Side-chain replacements in a minibinder against superoxide dismutase

The target is superoxide dismutase: MFHKEGTQSILLGSFQLEKLPFAYDALAPDLTAITLESHYGKHYLNYTNNLNKAVLGTELENLTIEEVLKKLDVNNPVIRNNAGGYYNHSLYFKCMTTKSGEEPKDTLASSITKDFVSFSNFKTTFKDAATKQFGSGWLWLVVDKTGVLQLTTTQNQDNPLMPNAPVVGFHGTPILGIDLWEHAYFLDYQYKKKNYIDAFFNHINWEVVNENYKATFKK

The starting binder has 92 residues: DEEEEAFNLYYDAIEGLVKLYGYIKRYGSFAEDDLDKMFDKLWAFVKKKGVKKDVLKAFNKWFSEFQKDPKKTLKKFKTADEMLDFLLKILQ

Folding the sequences together gives this model.
Amino acid sequence: MFHKEGTQSILLGSFQLEKLPFAYDALAPDLTAITLESHYGKHYLNYTNNLNKAVLGTELENLTIEEVLKKLDVNNPVIRNNAGGYYNHSLYFKCMTTKSGEEPKDTLASSITKDFVSFSNFKTTFKDAATKQFGSGWLWLVVDKTGVLQLTTTQNQDNPLMPNAPVVGFHGTPILGIDLWEHAYFLDYQYKKKNYIDAFFNHINWEVVNENYKATFKK
Amino acid sequence: DEEEEAFNLYYDAIEGLVKLYGYIKRYGSFAEDDLDKMFDKLWAFVKKKGVKKDVLKAFNKWFSEFQKDPKKTLKKFKTADEMLDFLLKILQ
């Protein structure tokens, strides 16, 4: 029941389910196989399929996900939720690694120090913001329109690329996101959200986040 | 099918319990330590033996009503133990 990657990718239409970069059990015990199987194989797959159904035959069908997010009508909940859910989970899984306790390097490390004083302070600020976010939603590391790194939270499947969706913080380009929906952590951590946040932070793929960061320089 | 329905009911109930923790923490009057002890006991109960489908349906229905006015329901309980007793009666 957990995921049907190969055949579903071919059948998903304009937006493809991105491959999980590791085995379902590769992050255990921090995130167990049943959590990743449900999160990737149920939730991310459903957002992908529902997005493809919703855009079929519309002006959105041949757009990139970023173009859809920038153009979407926030009063259309089907597109809002499924385009958001697709983008958000694509970024989430891409930014995780099986390695533990890695830290940012190079350009991203320098920018974190510049914008957050230190990596230690960034870590504390990130974890506090994630803990305090109420309800189902996301915390993002965002590059704002001036190139400054910011923390931003959103509700449900909204994200900072949606210009007309509310944020707490700044719109901009997300380079990292933590899923704070209950489905991301409940099977492993129950109500202990802080423990999930610690575990997620310990598995951030800082190389990918740095590449995402550098990609914002070309705009 | 029957197994998929049971899993979905279980998944929804667990999601509801975590959301309930958040509502109580935000709107309730219990000390955080008492809330945590309450939920440790709830979790031990749910984990010990599979909660039957009709029990999961009853909890999901109760939680749906709870979400309509969490503050009203939370006023009914003076202590975390009172609320625990109530929830255990639903969860059997």
């Amino acid at each position: 029941m957990f995921h049907k990657e190969g055949t579903q990718s071919i059948l998903l239409g304009s937006f493809q389910l991105e491959k999980l970069p590791f085995a379902y059990d590769a992050l255990a015990p921090d995130l167990t196989a049943i959590t990743l199987e449900s999160h990737y194989g149920k939730h991310y797959l459903n957002y992908t399929n529902n997005l493809n159904k919703a855009v079929l035959g519309t002006e959105l069908e041949n757009l990139t996900i970023e173009e859809v997010l920038k153009k979407l009508d926030v009063n259309n909940p089907v597109i809002r939720n499924n385009a958001g859910g697709y983008y958000n989970h694509s970024l989430y899984f891409k930014c995780m690694t099986t390695k533990s306790g890695e830290e940012p390097k190079d350009t991203l490390a320098s920018s974190i120090t510049k914008d957050f004083v230190s990596f230690s302070n960034f870590k504390t600020t990130f974890k506090d913001a994630a803990t305090k976010q109420f309800g189902s939603g996301w915390l993002w590391l965002v590059v704002d329109k001036t190139g400054v790194l910011q923390l931003t939270t959103t509700q449900n499947q909204d994200n900072p690329l949606m210009p007309n969706a509310p944020v707490v913080g700044f719109h901009g380009t997300p380079i990292l996101g933590i899923d704070l929906w209950e489905h991301a952590y409940f099977l492993d951590y129950q109500y202990k959200k802080k423990n999930y946040i610690d575990a997620f932070f310990n598995h951030i793929n800082w190389e990918v986040v740095n590449e995402n960061y550098k990609a914002t320089f070309k705009k | 099918d029957e197994e998929e329905e049971a899993f979905n009911l279980y998944y929804d109930a667990i999601e509801g319990l975590v959301k309930l923790y958040g509502y109580i923490k935000r709107y309730g009057s219990f000390a955080e330590d008492d809330l945590d002890k309450m939920f440790d006991k709830l979790w031990a109960f749910v984990k010990k033996k599979g909660v039957k489908k009709d029990v999961l349906k009853a909890f999901n229905k109760w939680f749906s009503e709870f979400q309509k006015d969490p503050k009203k329901t939370l006023k009914k309980f003076k202590t975390a133990d009172e609320m625990l007793d109530f929830l255990l009666k639903i969860l059997q």

The site includes target Ser38, His43, Glu182, Phe186 and Leu187 on helices, and Phe134, Tyr185, Gln190 and Tyr191 in loops. The binder meets it with its first two helices. All structures and binding effects here are computational predictions, with no experimental measurements behind them. Each design makes replacements in the running best, initially the starting binder, and is compared with it.

Problem: Binder Tyr21, on helix 1, rests against target Tyr191. What does Y21L do?

Solution: It is predicted to weaken binding and is dropped. Leucine hardly reaches Tyr191, and binder Val18 loses contact with target Tyr185. The longer aromatic side chain probably spans this gap better.

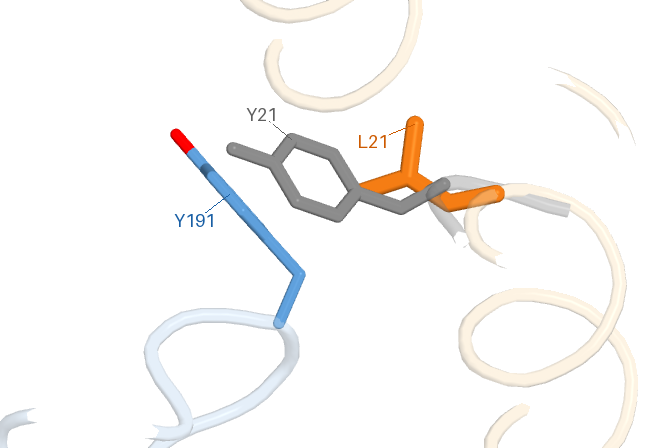
Y21L beside target Tyr191, with the old side chain gray, the new one orange and the target blue. These views use one predicted model apiece and draw its polar contacts as dashes; the discussion ignores those that don't recur across predictions.

Problem: Binder Val18, on helix 1, sits among target Glu182, Tyr185, Phe186, Gln190 and Tyr191. How does V18K fare?

Solution: Predicted binding is much weaker, so valine stays. The binder can no longer be placed reliably on the target. A long, charged side chain likely fits poorly in this partly aromatic pocket.

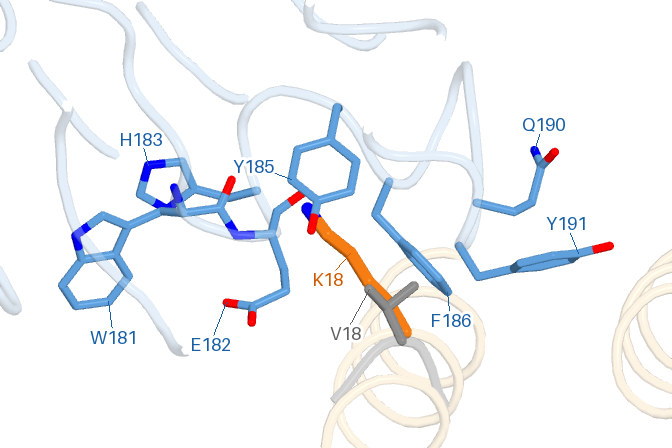
V18K laid onto the earlier pose, with target Glu182, Tyr185, Phe186 and Tyr191.

Problem: Binder Tyr23, on helix 1, has no consistent contact with the target. What follows from Y23W?

Solution: The replacement is predicted to strengthen binding and joins the running best. Binder Trp23 and Tyr27 both now meet target Phe134. The larger ring system plausibly extends nonpolar packing to this loop.

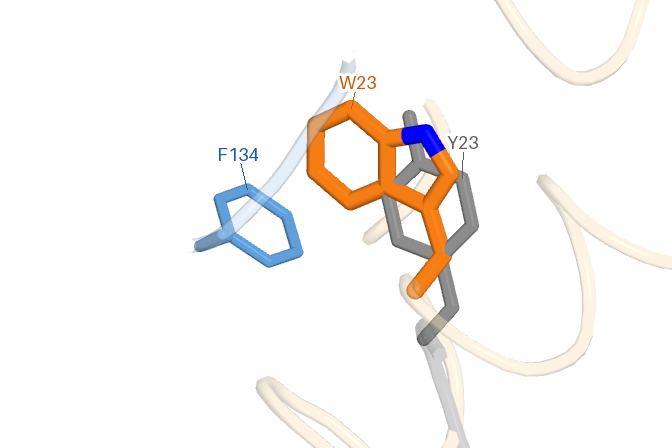
Y23W with target Phe134.

Problem: On helix 1, binder Glu15 touches target Phe186 and lies near the like charge of target Glu182, which binder Lys19 contacts. What do E15Q and K19R do together?

Solution: Predicted binding is about the same, and neither is kept. Gln15 retains the Phe186 contact without the repelling charge, and Arg19 forms a salt bridge with Glu182. These contacts do not explain the lack of gain.

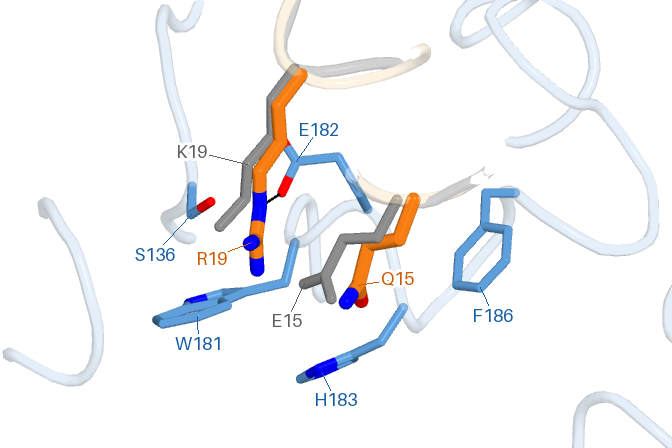
E15Q and K19R with target Glu182, His183 and Phe186.

Problem: Binder Arg26, on helix 1, touches target Phe134, while binder Trp43, on helix 2, touches target Gln190. What happens with R26H and W43F?

Solution: Predicted binding is much stronger, and both are carried forward. His26 stays against Phe134, and Phe43 reaches target Tyr191 as well as Gln190. Tyr191 loses its contact with binder Val18 and a backbone hydrogen bond with binder Asp36, while binder Glu15 no longer lies close to the charge of target Glu182. Compact rings may fit better, but neither replacement can be credited alone.

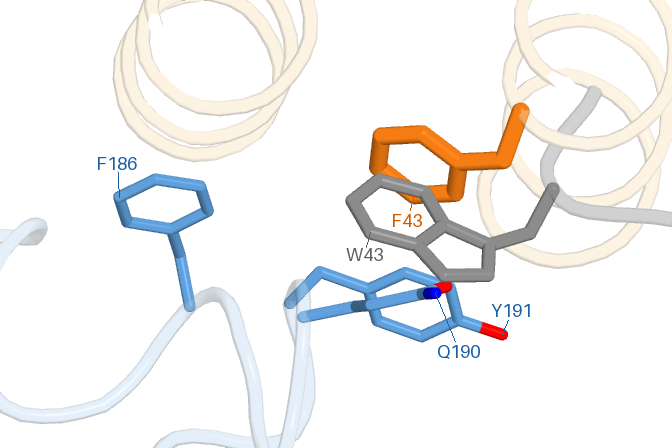
W43F with target Phe186, Gln190 and Tyr191.

Problem: Binder Asp36, on helix 2, lies against target Tyr191. Does D36N change anything?

Solution: Predicted binding holds level, and aspartate remains. Asparagine makes the same contact, suggesting that the charge matters little here.

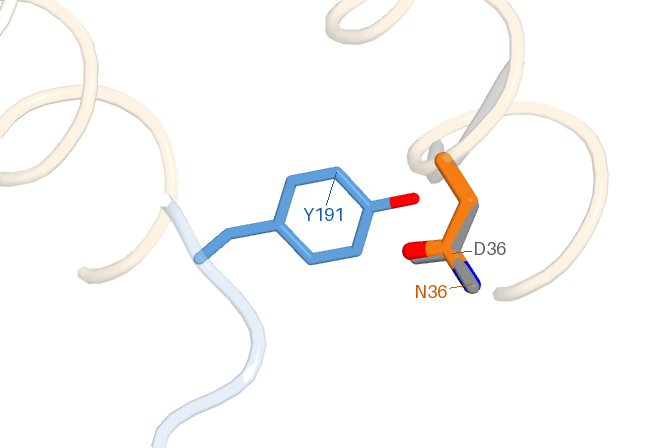
D36N with target Tyr191.

Problem: Binder Tyr11, on helix 1, contacts target Ser38, Phe186 and Leu187 and hydrogen-bonds to target His43. What is the effect of Y11F?

Solution: Little change in binding is predicted, so tyrosine stays. Phenylalanine keeps Phe186 and Leu187, loses Ser38 and the hydrogen bond, and takes over target Ile34 from binder Phe7. The ring seems to matter more than its hydroxyl.

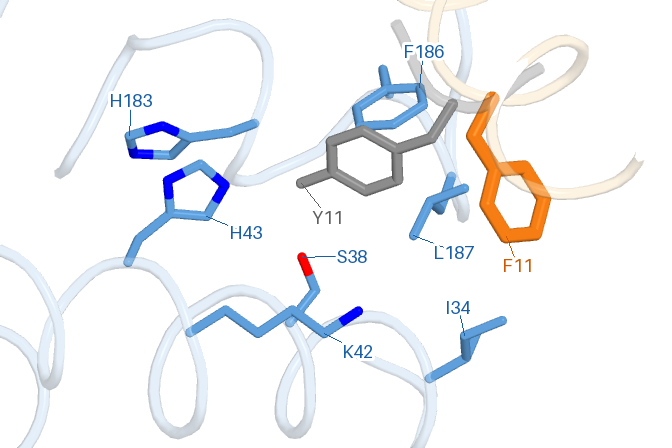
Y11F with target Ile34, Ser38, His43, Phe186 and Leu187.

Problem: Binder Asp40, on helix 2, touches target Tyr191 and hydrogen-bonds to it. How does D40L compare?

Solution: It is predicted to weaken binding greatly and is discarded. Leucine only grazes Tyr191. Binder Phe7 trades target Ile34 for target Phe2, and binder Tyr11 loses target Ser38. A likely cause is that leucine's side chain cannot supply the hydrogen bond.

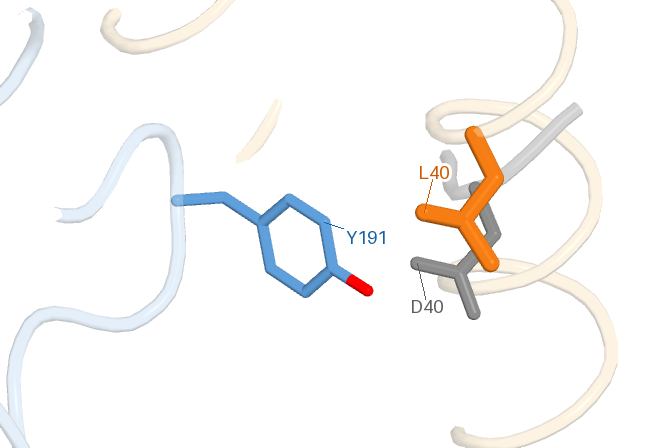
D40L with target Tyr191.

Problem: In the running best, binder Glu15 contacts target Phe186. What does E15H do?

Solution: Predicted binding is weaker, and glutamate is retained. His15 touches target Glu182 as well as Phe186, and binder Tyr11 gains a hydrogen bond to target Ser38. The added contacts leave the decline unexplained.

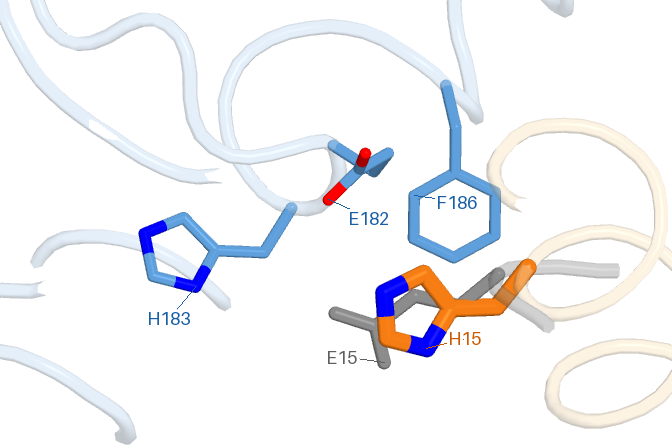
E15H with target Glu182, His183 and Phe186.

Problem: Binder Glu15 and Val18 both touch target Phe186, and Val18 also meets target Glu182, Tyr185 and Gln190. What comes of E15Q with V18Y?

Solution: The pair is predicted to weaken binding sharply and is set aside. Gln15 keeps its contact, while Tyr18 exchanges Tyr185 for target Tyr191. Binder Asp40 loses its packing against Tyr191, and binder Phe43 loses Gln190. Since E15Q is tolerated alongside K19R, crowding by tyrosine is the likelier cause, though this design does not isolate it.

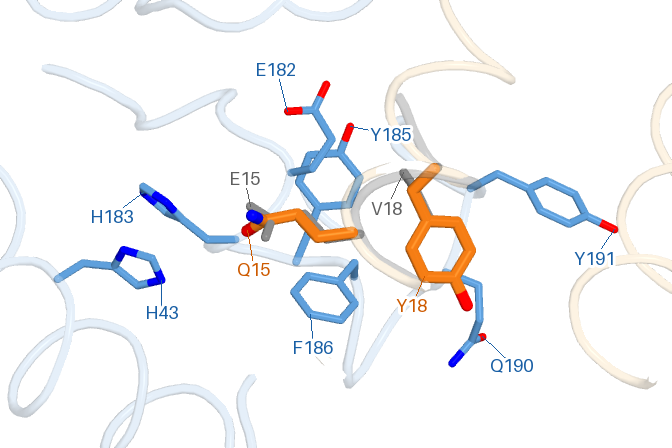
V18Y and E15Q with target Glu182, Tyr185, Phe186, Gln190 and Tyr191.

Problem: Binder Ile14, on helix 1, leans on target Phe186. How does I14G fare?

Solution: Predicted binding is stronger, making this design the running best. Glycine scarcely contacts Phe186, and binder Phe43 loses target Tyr191, but binder Tyr11 gains packing against target Lys42 and His43. Binder Glu15 again approaches target Glu182. Removing bulk may let the helix settle more closely, outweighing glycine's usual cost to helix stability.

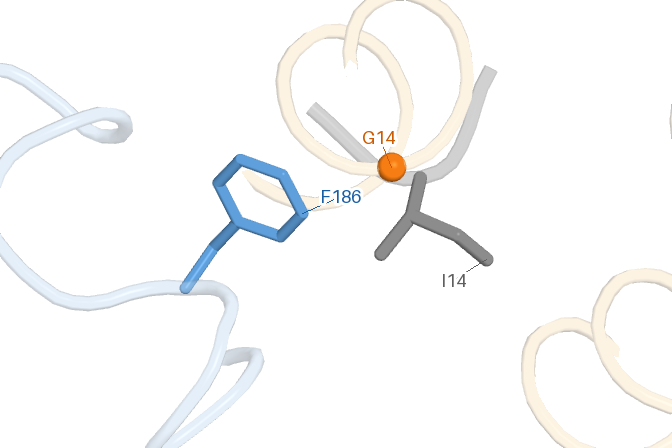
I14G with target Phe186.

Problem: Binder Glu15 now touches target Glu182, His183 and Phe186, with a hydrogen bond to His183, and binder Lys19 touches Glu182. What do E15I and K19L do?

Solution: They leave predicted binding about unchanged and are not adopted. Both positions keep their packing partners, though the hydrogen bond and the like-charge pairing disappear. Binder Tyr10 and Phe43 gain target Phe186, and Phe43 regains target Tyr191, while binder Tyr11 loses packing against target Ser38, Lys42 and His43. Gains and losses may cancel.

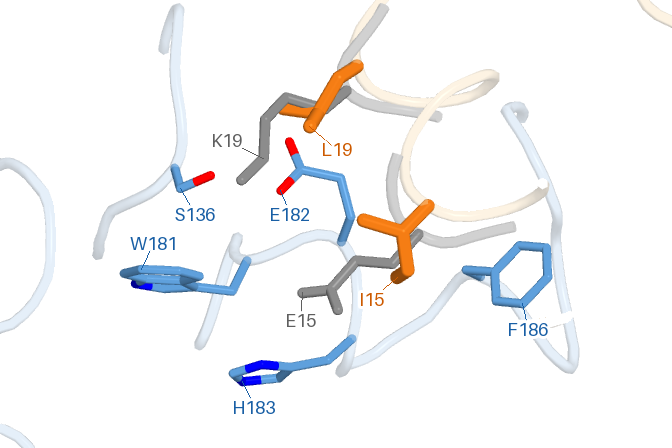
E15I and K19L with target Glu182, His183 and Phe186.

Problem: Binder Lys47, on helix 2, just brushes target Gln190. What about K47R?

Solution: Predicted binding is essentially the same, so lysine stays. Arginine finds no lasting contact, which suggests that this position is peripheral.

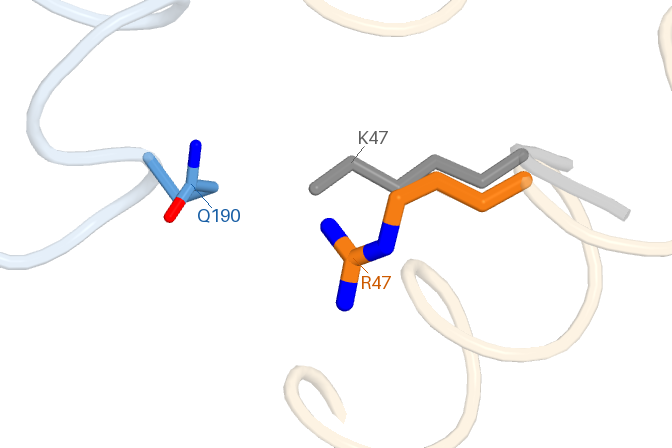
K47R with target Gln190.

Problem: On helix 1, binder Tyr21 contacts target Tyr191 and binder Tyr27 contacts target Phe134. What follows from Y21M with Y27H?

Solution: Together they are predicted to weaken binding, and both tyrosines remain. Met21 still reaches Tyr191, but His27 makes little contact with Phe134. Binder Val18 loses target Phe186, and the backbone hydrogen bond between binder Asp36 and Tyr191, present again in the running best, disappears. Reduced aromatic packing at either position could be responsible.

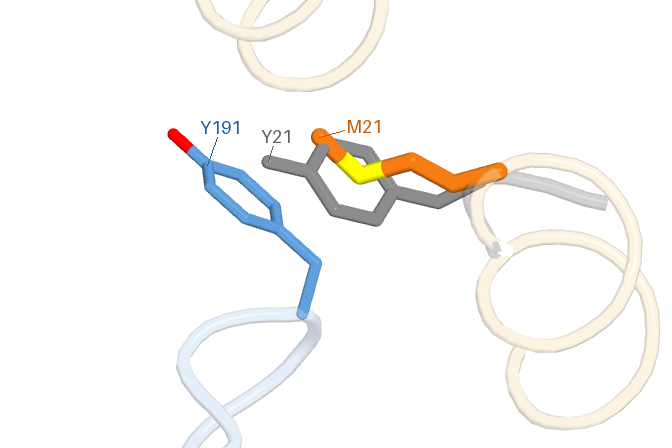
Y21M with target Tyr191.

Problem: Binder Gly14 is only marginally in contact with target Phe186. What does G14A do?

Solution: No real change in binding is predicted, and glycine is kept. Alanine rests against Phe186, while binder Tyr11 loses target Lys42 and binder Glu15 loses packing against target Glu182 and His183. A methyl group apparently gains about as much as it costs.

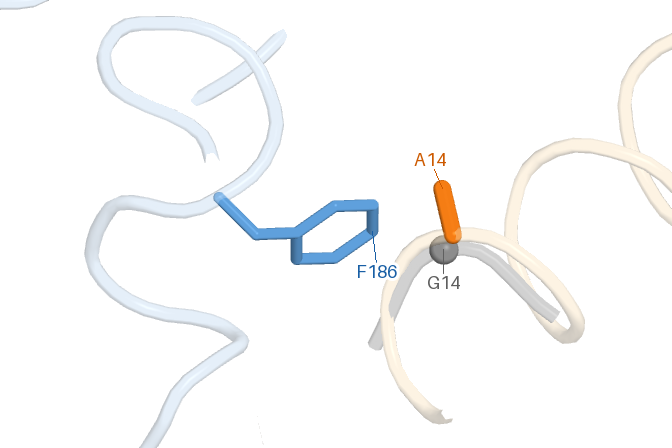
G14A with target Phe186.

Problem: At the same binder glycine, facing target Phe186, how does G14Y compare?

Solution: Predicted binding is weaker, so the running best stands. Tyr14 reaches target Phe186 and Gln190, and binder Phe43 regains target Tyr191, but binder Tyr11 loses packing against target Lys42 and His43. Like isoleucine, tyrosine may be bulky enough to prop the helix away.

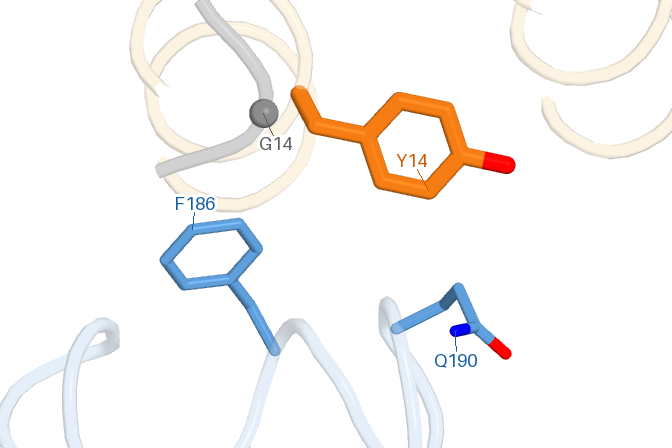
G14Y with target Phe186 and Gln190.

Problem: Binder Trp23 and His26 both lie against target Phe134. What happens with W23D and H26V?

Solution: Far weaker binding is predicted, and neither is kept. Val26 maintains the contact, Asp23 nearly loses it, and the binder shifts on the target. Binder Tyr11 loses target Lys42, and binder Glu15 loses packing against target Glu182 and His183. A carboxylate is probably a poor partner for the phenyl ring, although valine may share the responsibility.

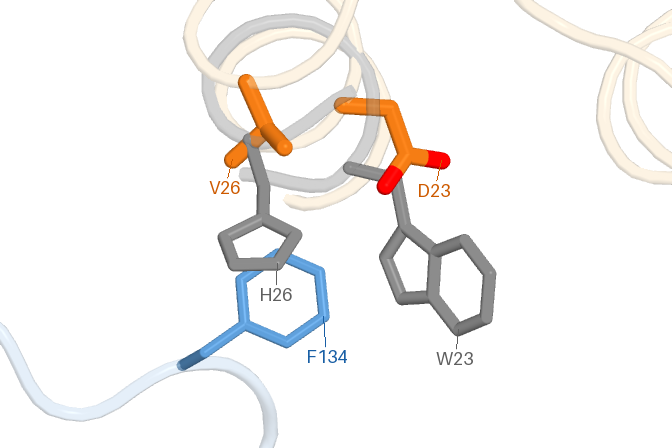
H26V and W23D with target Phe134.

Problem: Binder Glu15 contacts target Glu182, His183 and Phe186, and binder Val18 fills the pocket of target Glu182, Tyr185, Phe186, Gln190 and Tyr191. What do E15H and V18Q do?

Solution: They are predicted to weaken binding substantially and are dropped. His15 loses Phe186 and the hydrogen bond to His183. Gln18 hydrogen-bonds to the backbone of Glu182 and Gln190 but gives up packing against Gln190 and Tyr191. Those bonds may not repay the burial of a polar group, though E15H is also unfavorable alone.

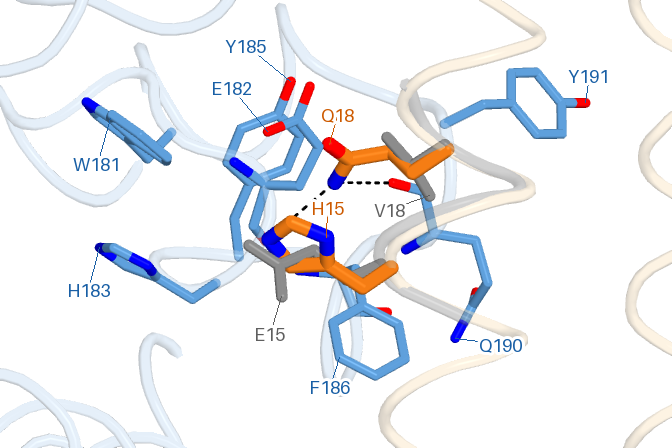
V18Q and E15H with target Glu182, His183, Phe186, Gln190 and Tyr191.

The best design overall carries I14G, Y23W, R26H and W43F, and its predicted binding is much stronger than that of the starting binder: DEEEEAFNLYYDAGEGLVKLYGWIKHYGSFAEDDLDKMFDKLFAFVKKKGVKKDVLKAFNKWFSEFQKDPKKTLKKFKTADEMLDFLLKILQ

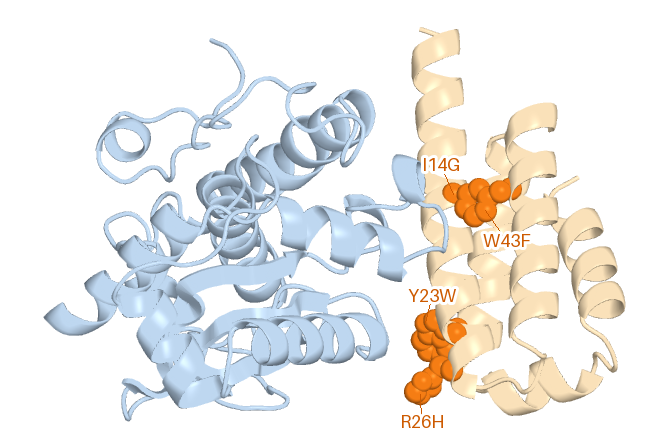
The final complex, with the target pale blue, the binder pale orange and side chains that differ from the start shown as orange spheres.

The predictions favor a binder whose first helix lies close along this target. That means an aromatic ring at binder position 11, near target His43 and Leu187, glycine or alanine at binder position 14, opposite target Phe186, and a compact, nonpolar valine at binder position 18. Around target Phe134, they favor the rings of binder Trp23, His26 and Tyr27. Around target Gln190 and Tyr191, they favor binder Tyr21, a hydrogen-bonding Asp40 and Phe43, although His26 and Phe43 are supported only as a pair.

Binder positions 15, 19, 36 and 47 tolerate some replacements with no predicted gain. The choices to avoid in the binder are bulk at 14, histidine at 15, lysine at 18 and leucine at 21 or 40. Paired replacements also argue against a large or polar residue at 18 and an acid at 23. Extra contacts alone are an unreliable guide to stronger predicted binding.